Scientist: A lysine stands out on this target, at the end of a largely nonpolar helical face. The protein is a PspA/IM30 family member from Chloroflexota, possibly a single domain, and its partner is a 93-residue minibinder.

The target: MGLMEKLRKGVVEVAEEAEKAARIGRLKTEISGFNEQKARILREIGQRVIAVYAEGGRTDPDFSAEWGQIQQLDAEIAQREAEIEKTKSSV

The starting binder: SPEEKRIIAKVRKLAAKVLSKEQADALNAELDEVEDVIDLNDAVIAAAEANPDESNLDDAKVLRKLASKRGEKLQRALDILKEIEKEQEEAAN

Modelled complex:
């Protein structure tokens, strides 16, 4: 096999590996976009459930345990936000 | 990868020196497509490392391995061009 044919064959092999990588990259980008869409929908569903509990309602299935967890986390966040403001004021 | 791009630049430079215009144009067209894929995959790897989870890191691993294989093949292409250059220099003497 001549040197020119070896060169062309080597470049074809690079192109083949590049094509595999391109397919993976494009598919991964599409999956990432779908996961972002799912995350937005899941967040909307959760927000609707939380709104029901915040108004004193209930749901079926029951998420009152999860609502309690969110309320506790909100308390933890508020405490730390208050500590941040106190620290900023003491400068 | 940056290493692939460095090797491609050397390939283009030596190809312009030792190949006909027609041959170099054909090679450069193929290398242009390869560089587009390199840029895409470098971006995917960077995104995976910026927001790591098991799936993203596994994909980055695969893409890095493919990039390493491409780099080895690109180096072989450069070595072949160096052989062509040597033969031309010997024929001129």
């Amino acid at each position: 096999m001549g040197l020119m044919e070896k060169l062309r064959k080597g470049v074809v092999e690079v192109a083949e590996e590049a094509e595999k990588a391109a397919r993976i990259g494009r598919l991964k980008t599409e999956i990432s976009g779908f996961n972002e869409q799912k995350a937005r929908i899941l967040r909307e569903i959760g927000q609707r459930v939380i709104a029901v509990y915040a108004e004193g309602g209930r749901t079926d299935p029951d998420f009152s345990a999860e609502w309690g967890q969110i309320q506790q986390l909100d308390a933890e966040i508020a405490q730390r936000e208050a500590e941040i403001e106190k620290t900023k004021s003491s400068v | 990868s940056p290493e692939e791009k460095r090797i491609i630049a050397k390939v283009r430079k030596l190809a312009a020196k030792v190949l006909s215009k027609e041959q170099a144009d054909a090679l450069n067209a193929e290398l242009d497509e390869v560089e587009d894929v390199i840029d895409l995959n470098d971006a995917v790897i960077a995104a995976a490392e910026a927001n790591p989870d098991e799936s993203n890191l596994d994909d980055a691993k695969v893409l890095r391995k493919l990039a390493s294989k491409r780099g080895e093949k690109l180096q072989r292409a450069l070595d072949i061009l160096k052989e062509i250059e040597k033969e031309q220099e010997e024929a001129a003497n």

How do they meet?

Colleague: All structures and outcomes here come from computation, not experiment. That lysine, target K28, forms a salt bridge with binder D59. Binder helices 2 and 3 cover the target's L3, M4, L7, V11 and V14, then its small A18, A21 and A22. Substitutions are always in the binder, and each variant is compared with the parent, the best design so far.

Scientist: Which binds more tightly, the E30D variant or the parent?

Colleague: Neither; they are predicted to be equivalent, so the parent stays. The shorter acid on helix 2 gives up packing against target V11 for a salt bridge with target R8, perhaps an even trade.

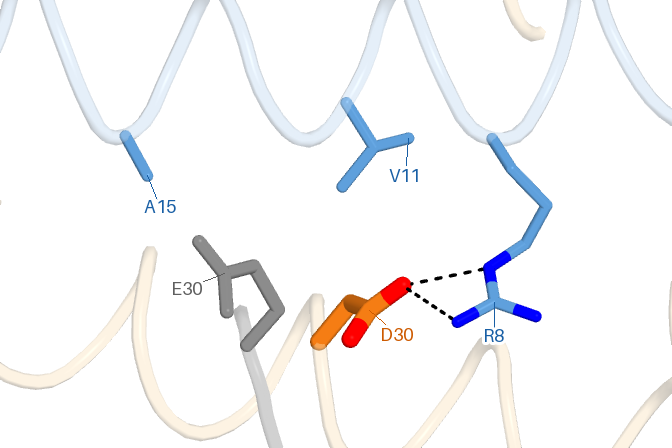
E30D near target R8, V11 and A15, with the old side chain gray, the new one orange and target residues blue. Each close-up shows one of several predicted models, with close polar atoms joined by dashes; the text counts only contacts that most of the models share.

Scientist: After E30L+L74K+L81K, how well does it bind?

Colleague: Far less well, by prediction. In the parent, these positions rest on target V11, V14 and L7, respectively. The variant has no reliable placement, so its contacts are unknown. Burying lysines against nonpolar residues is a plausible cost, though no substitution is isolated.

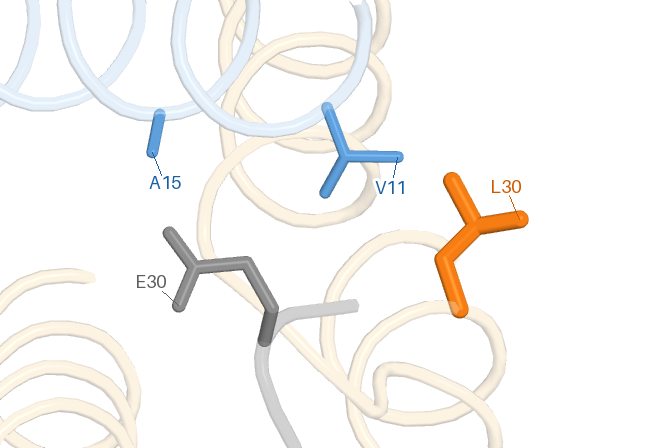
E30L laid onto the parent's pose, with target V11 and A15.

Scientist: Is N41F+L66F+I84L better, worse or equivalent?

Colleague: A far worse binder in the model, again without a dependable pose. Binder N41 and L66 originally flank target A21, while binder I84 touches target L3. Two aromatic rings may crowd the space around that alanine.

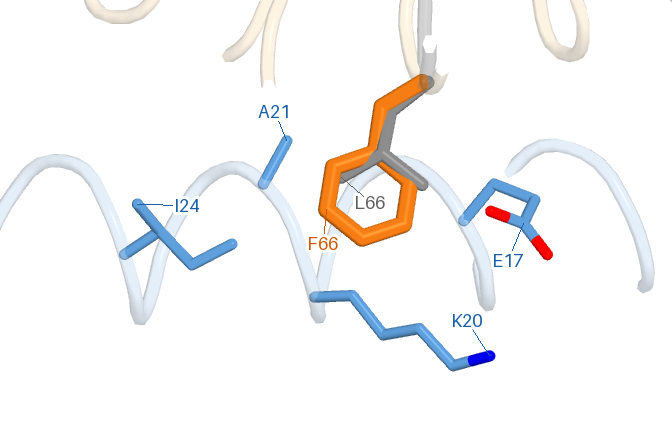
L66F laid onto the parent's pose, with target E17, K20, A21 and I24.

Scientist: Would L40H+R64K+R70L compromise the hold on the target?

Colleague: Unlikely; it is predicted to tighten greatly, and this variant becomes the parent. On helix 2, L40 only grazes target A22 and R26, whereas H40 lies against target G25 and hydrogen-bonds to T29. Glycine's lack of a side chain may leave room for the ring. On helix 3, L70 covers target E17 and A18 as the arginine does, perhaps with less cost for shedding water. Binder position 64 makes no lasting contact either way. The gain belongs to the set as a whole.

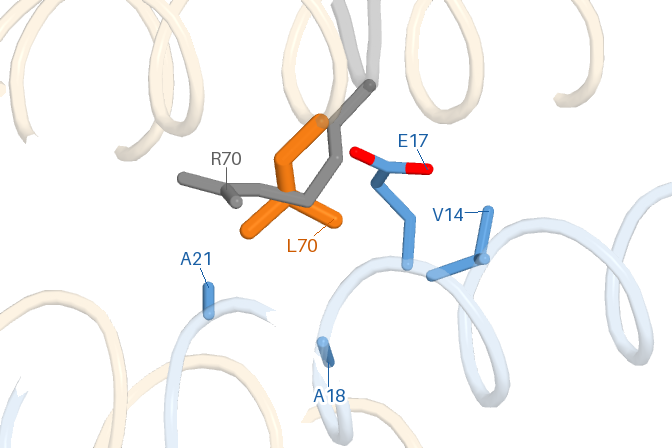
R70L with target V14, E17, A18 and A21.

Scientist: Compare D59R+I80E+E83Y with this parent. Which holds more tightly?

Colleague: The parent, by a wide predicted margin. The binder sits differently, with R59 against target A21 and I24 and the salt bridge to target K28 gone. E80 loses the isoleucine's packing on target K6 and L7, and Y83 leaves target L3. Reversing one charge and adding another at a nonpolar contact may unsettle both ends.

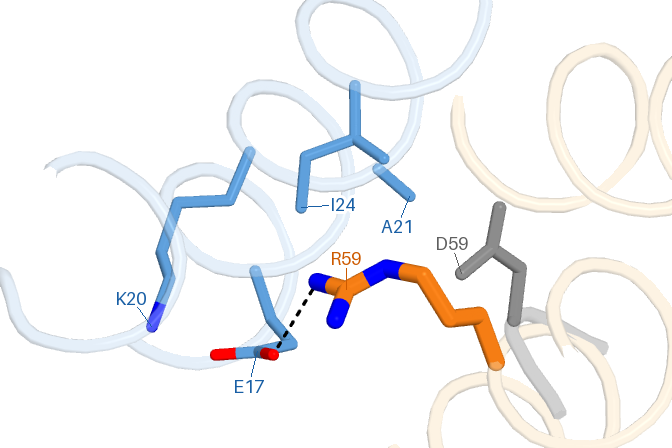
D59R with target E17, K20, A21 and I24, the old binder laid onto the new pose.

Scientist: How does it bind after A47E?

Colleague: About as well as before, the model suggests, so the substitution is not kept. The helix 2 alanine has no regular partner, and glutamate only brings a like charge near target E36.

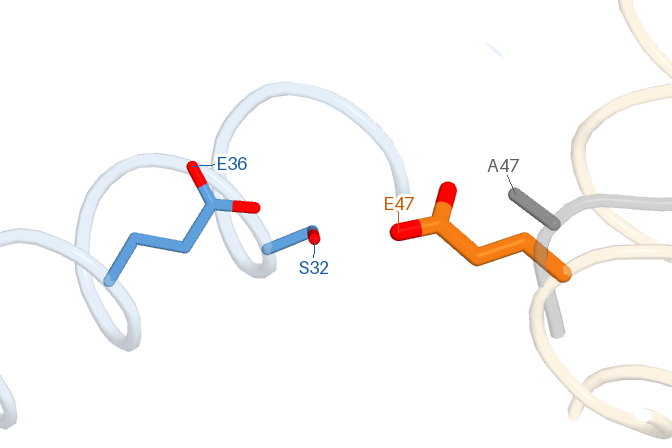
A47E with target S32 and E36.

Scientist: How would you rate Q23H+E30T?

Colleague: A better binder by prediction, and the new parent. H23 packs against target M4, which the glutamine only brushes. T30 keeps the contact with target V11 without carrying a charge. Both helix 2 changes plausibly suit this nonpolar stretch, but their effects cannot be separated. Binder V62 also gains target K88, and L70 reaches target V14.

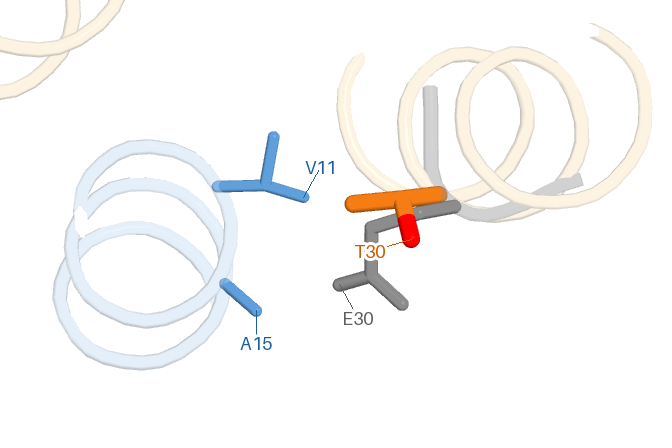
E30T with target V11 and A15, the old binder laid onto the new pose.

Scientist: Would T30V+V34M+N41M loosen the hold?

Colleague: Yes, the predicted loss is large, and the pose changes. Binder position 30 leaves target V11. M34 meets target A15, where valine skims V14 and A18. M41 touches target A22, but its side chain cannot replace asparagine's hydrogen bond to the target's A21 backbone, which may help align the helices.

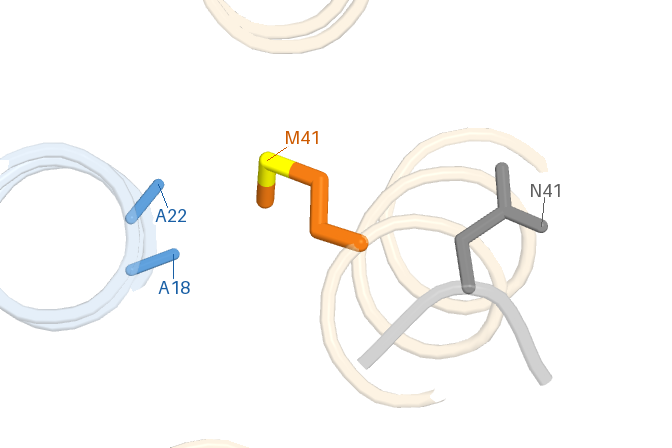
N41M with target A18 and A22, the old binder laid onto the new pose.

Scientist: Between L70A and the parent, which binds more tightly?

Colleague: The parent is predicted to, by far. Leucine spans target V14, E17 and A18, while alanine scarcely reaches V14. Binder V37 also slips off target A21 and A22. A lone methyl group probably leaves the middle of the interface underfilled.

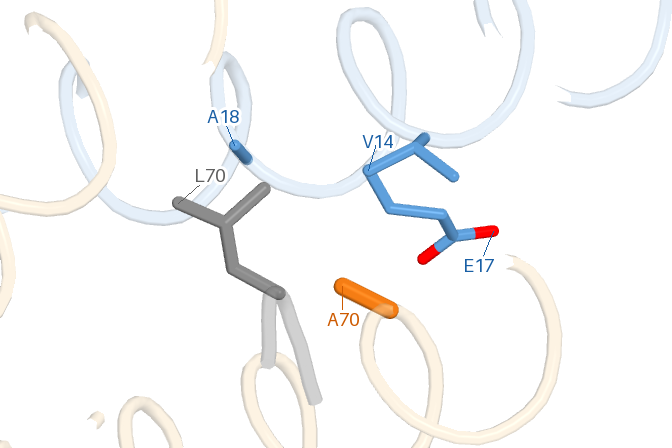
L70A with target V14, E17 and A18.

Scientist: And how well does it bind after V37A?

Colleague: Less well, according to the prediction. The helix 2 valine covers target A21 and A22, while alanine touches A18 instead. Such small target side chains probably need a larger partner to reach them, and new contacts from binder V34 and V44 do not appear to compensate.

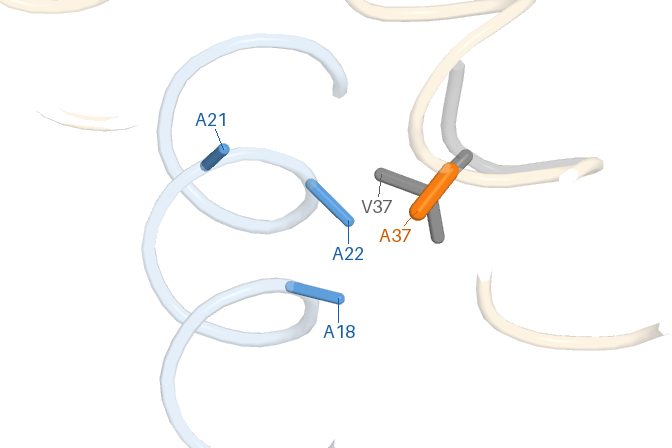
V37A with target A18, A21 and A22.

Scientist: Evaluate L70I: better, worse or equivalent?

Colleague: Predicted better, and it becomes the parent. Isoleucine keeps target E17 and A18 but releases V14, which binder V34 now covers. With the same volume branching nearer the backbone, it may simply fit better, although the contacts do not settle why.

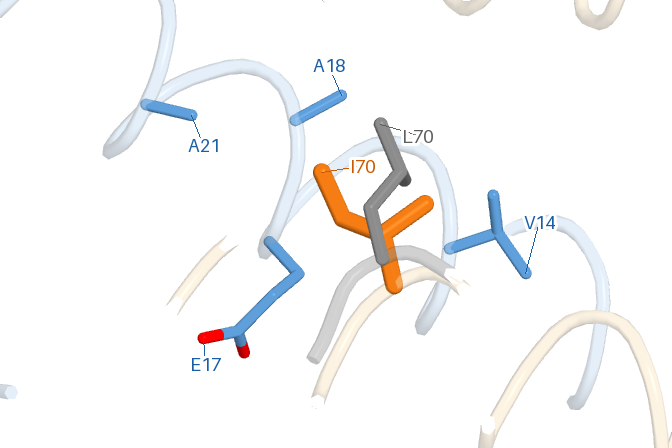
L70I with target V14, E17, A18 and A21.

Scientist: Is D59H+V62N+E87N likely to weaken the hold?

Colleague: Yes, severely in the model. On helix 3, H59 still touches target K28 but lacks aspartate's salt bridges to target K28 and K88. N62 largely loses valine's packing against target K88 and V91, and N87 hardly reaches target L3, which glutamate covers. Lost charge pairing and lost packing could both contribute.

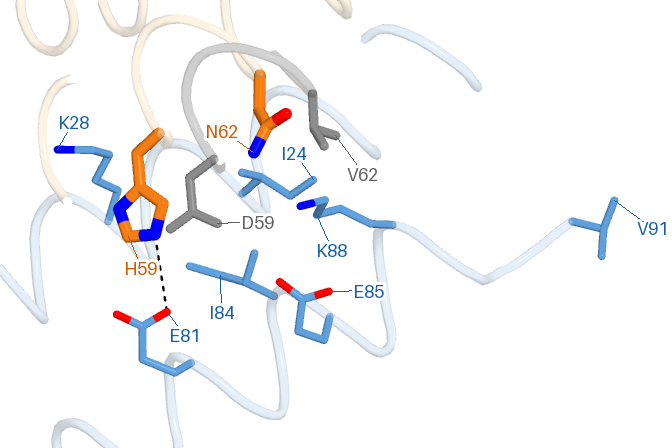
D59H+V62N with target I24, K28, E81, I84, E85, K88 and V91.

Scientist: Which is the tighter binder, L81W or the parent?

Colleague: The parent, with a large predicted lead. Tryptophan, late in helix 3, touches target L7 just as leucine does. However, binder L19 loses target L7, H23 loses target M4, and N41 loses its bond to the target backbone. The bulky ring may wedge its neighbours away.

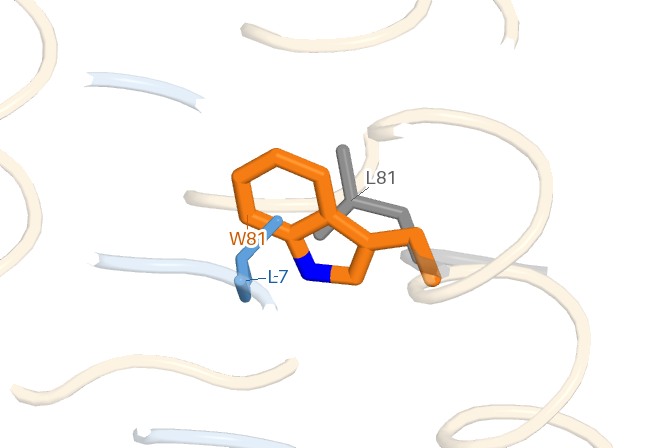
L81W with target L7.

Scientist: How does binding fare after L66N+E87I?

Colleague: It is expected to be far weaker, and the pose shifts. Binder L66 nestles among target E17, K20, A21 and V91, while asparagine meets target K28 instead. I87 extends from target L3 to K6 and L7, yet H40 loses its hydrogen bond to target T29. Removing a central nonpolar side chain may outweigh extra contact at the edge.

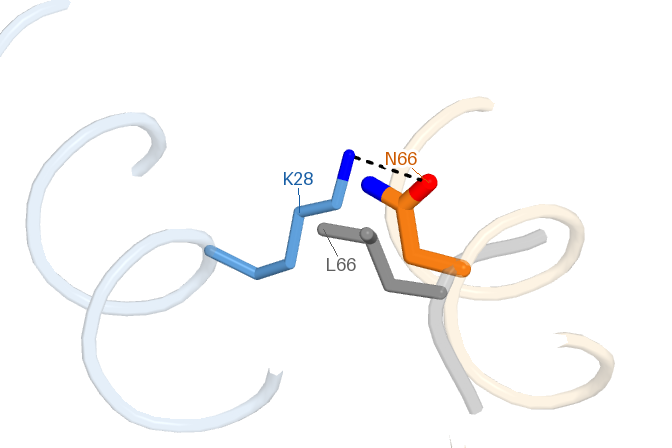
L66N with target K28, the old binder laid onto the new pose.

Scientist: What is the verdict on V37D+L63H?

Colleague: A worse binder by prediction, in a different pose. D37 abandons target A21 and A22, whose methyl groups offer a charge no partner. Binder position 63 moves from target I24 to G25 and R26, with histidine hydrogen-bonding to the target's G25 backbone and T29. Those bonds apparently do not repay the rearrangement.

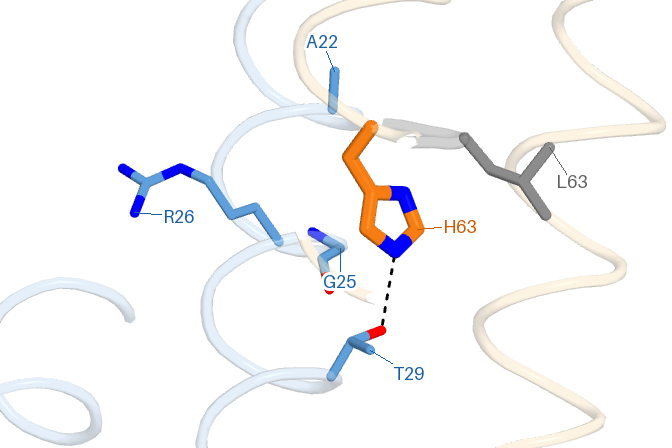
L63H with target A22, G25, R26 and T29, the old binder laid onto the new pose.

Scientist: Would V37T+S55E compromise the hold?

Colleague: Unlikely; the predicted hold is about the same, and the parent stays. Threonine has valine's branched shape and keeps target A21 and A22. On helix 3, S55 has no steady partner, while E55 touches target E81 but sits near the negative charges of target E81 and E85, possibly cancelling any benefit.

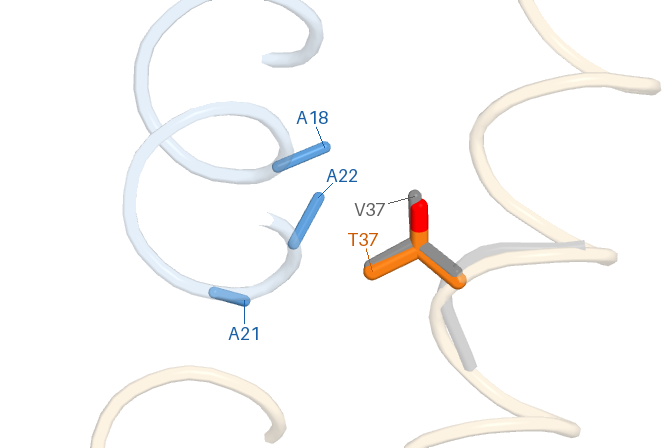
V37T with target A18, A21 and A22.

Scientist: Compare D59Y with the parent. Which binds more tightly?

Colleague: The parent does, in the prediction. Tyrosine lies against target K28 and I84 but forfeits the salt bridges to target K28 and K88. As a single substitution, it suggests that negative charge is worth more here than added surface.

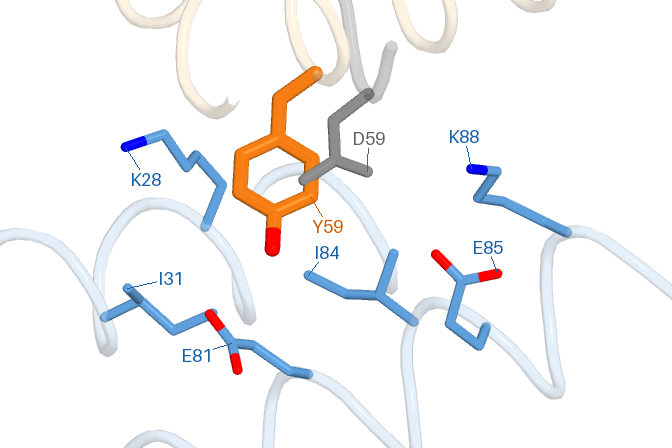
D59Y with target K28, I31, E81, I84, E85 and K88.

Scientist: Which design is best overall?

Colleague: The one carrying Q23H+E30T+L40H+R64K+R70I. It is predicted to bind far better than the starting design, with a confidently modelled interface.

Its sequence: SPEEKRIIAKVRKLAAKVLSKEHADALNATLDEVEDVIDHNDAVIAAAEANPDESNLDDAKVLKKLASKIGEKLQRALDILKEIEKEQEEAAN

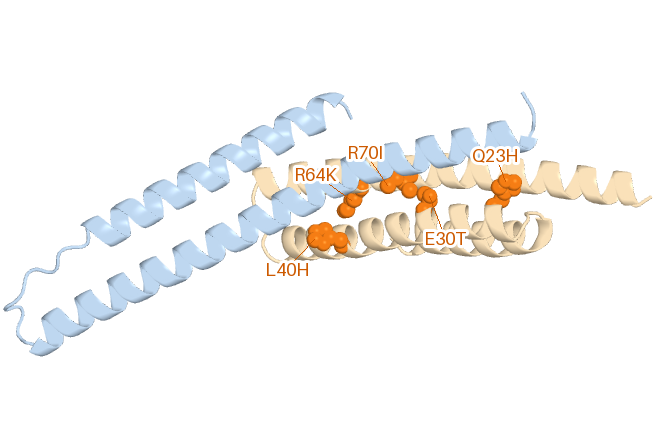
The final complex, with the target pale blue, the binder pale orange and side chains that differ from the start as orange spheres.

Scientist: So what does this target want from a binder?

Colleague: The predictions favor medium-sized, mostly nonpolar side chains against its alanine-rich middle. At binder position 70, isoleucine does better than leucine, and alanine much worse. Position 37 suits valine, and apparently threonine, over target A21 and A22. At the ends, the predictions prefer aspartate at 59, between target K28 and K88, and leucine over tryptophan at 81, against target L7.

Other preferences are less certain because they rest on combined substitutions: H40 over target G25 and T29, N41 bonding to the target backbone, nonpolar V62, L63, L66, L74 and I80 along binder helix 3, and H23 and T30 against target M4 and V11. The predictions argue against shrinking the central side chains, adding bulky rings where packing is already close, or placing charges against the nonpolar strip. Extra acids beside the target's outlying glutamates show no predicted benefit.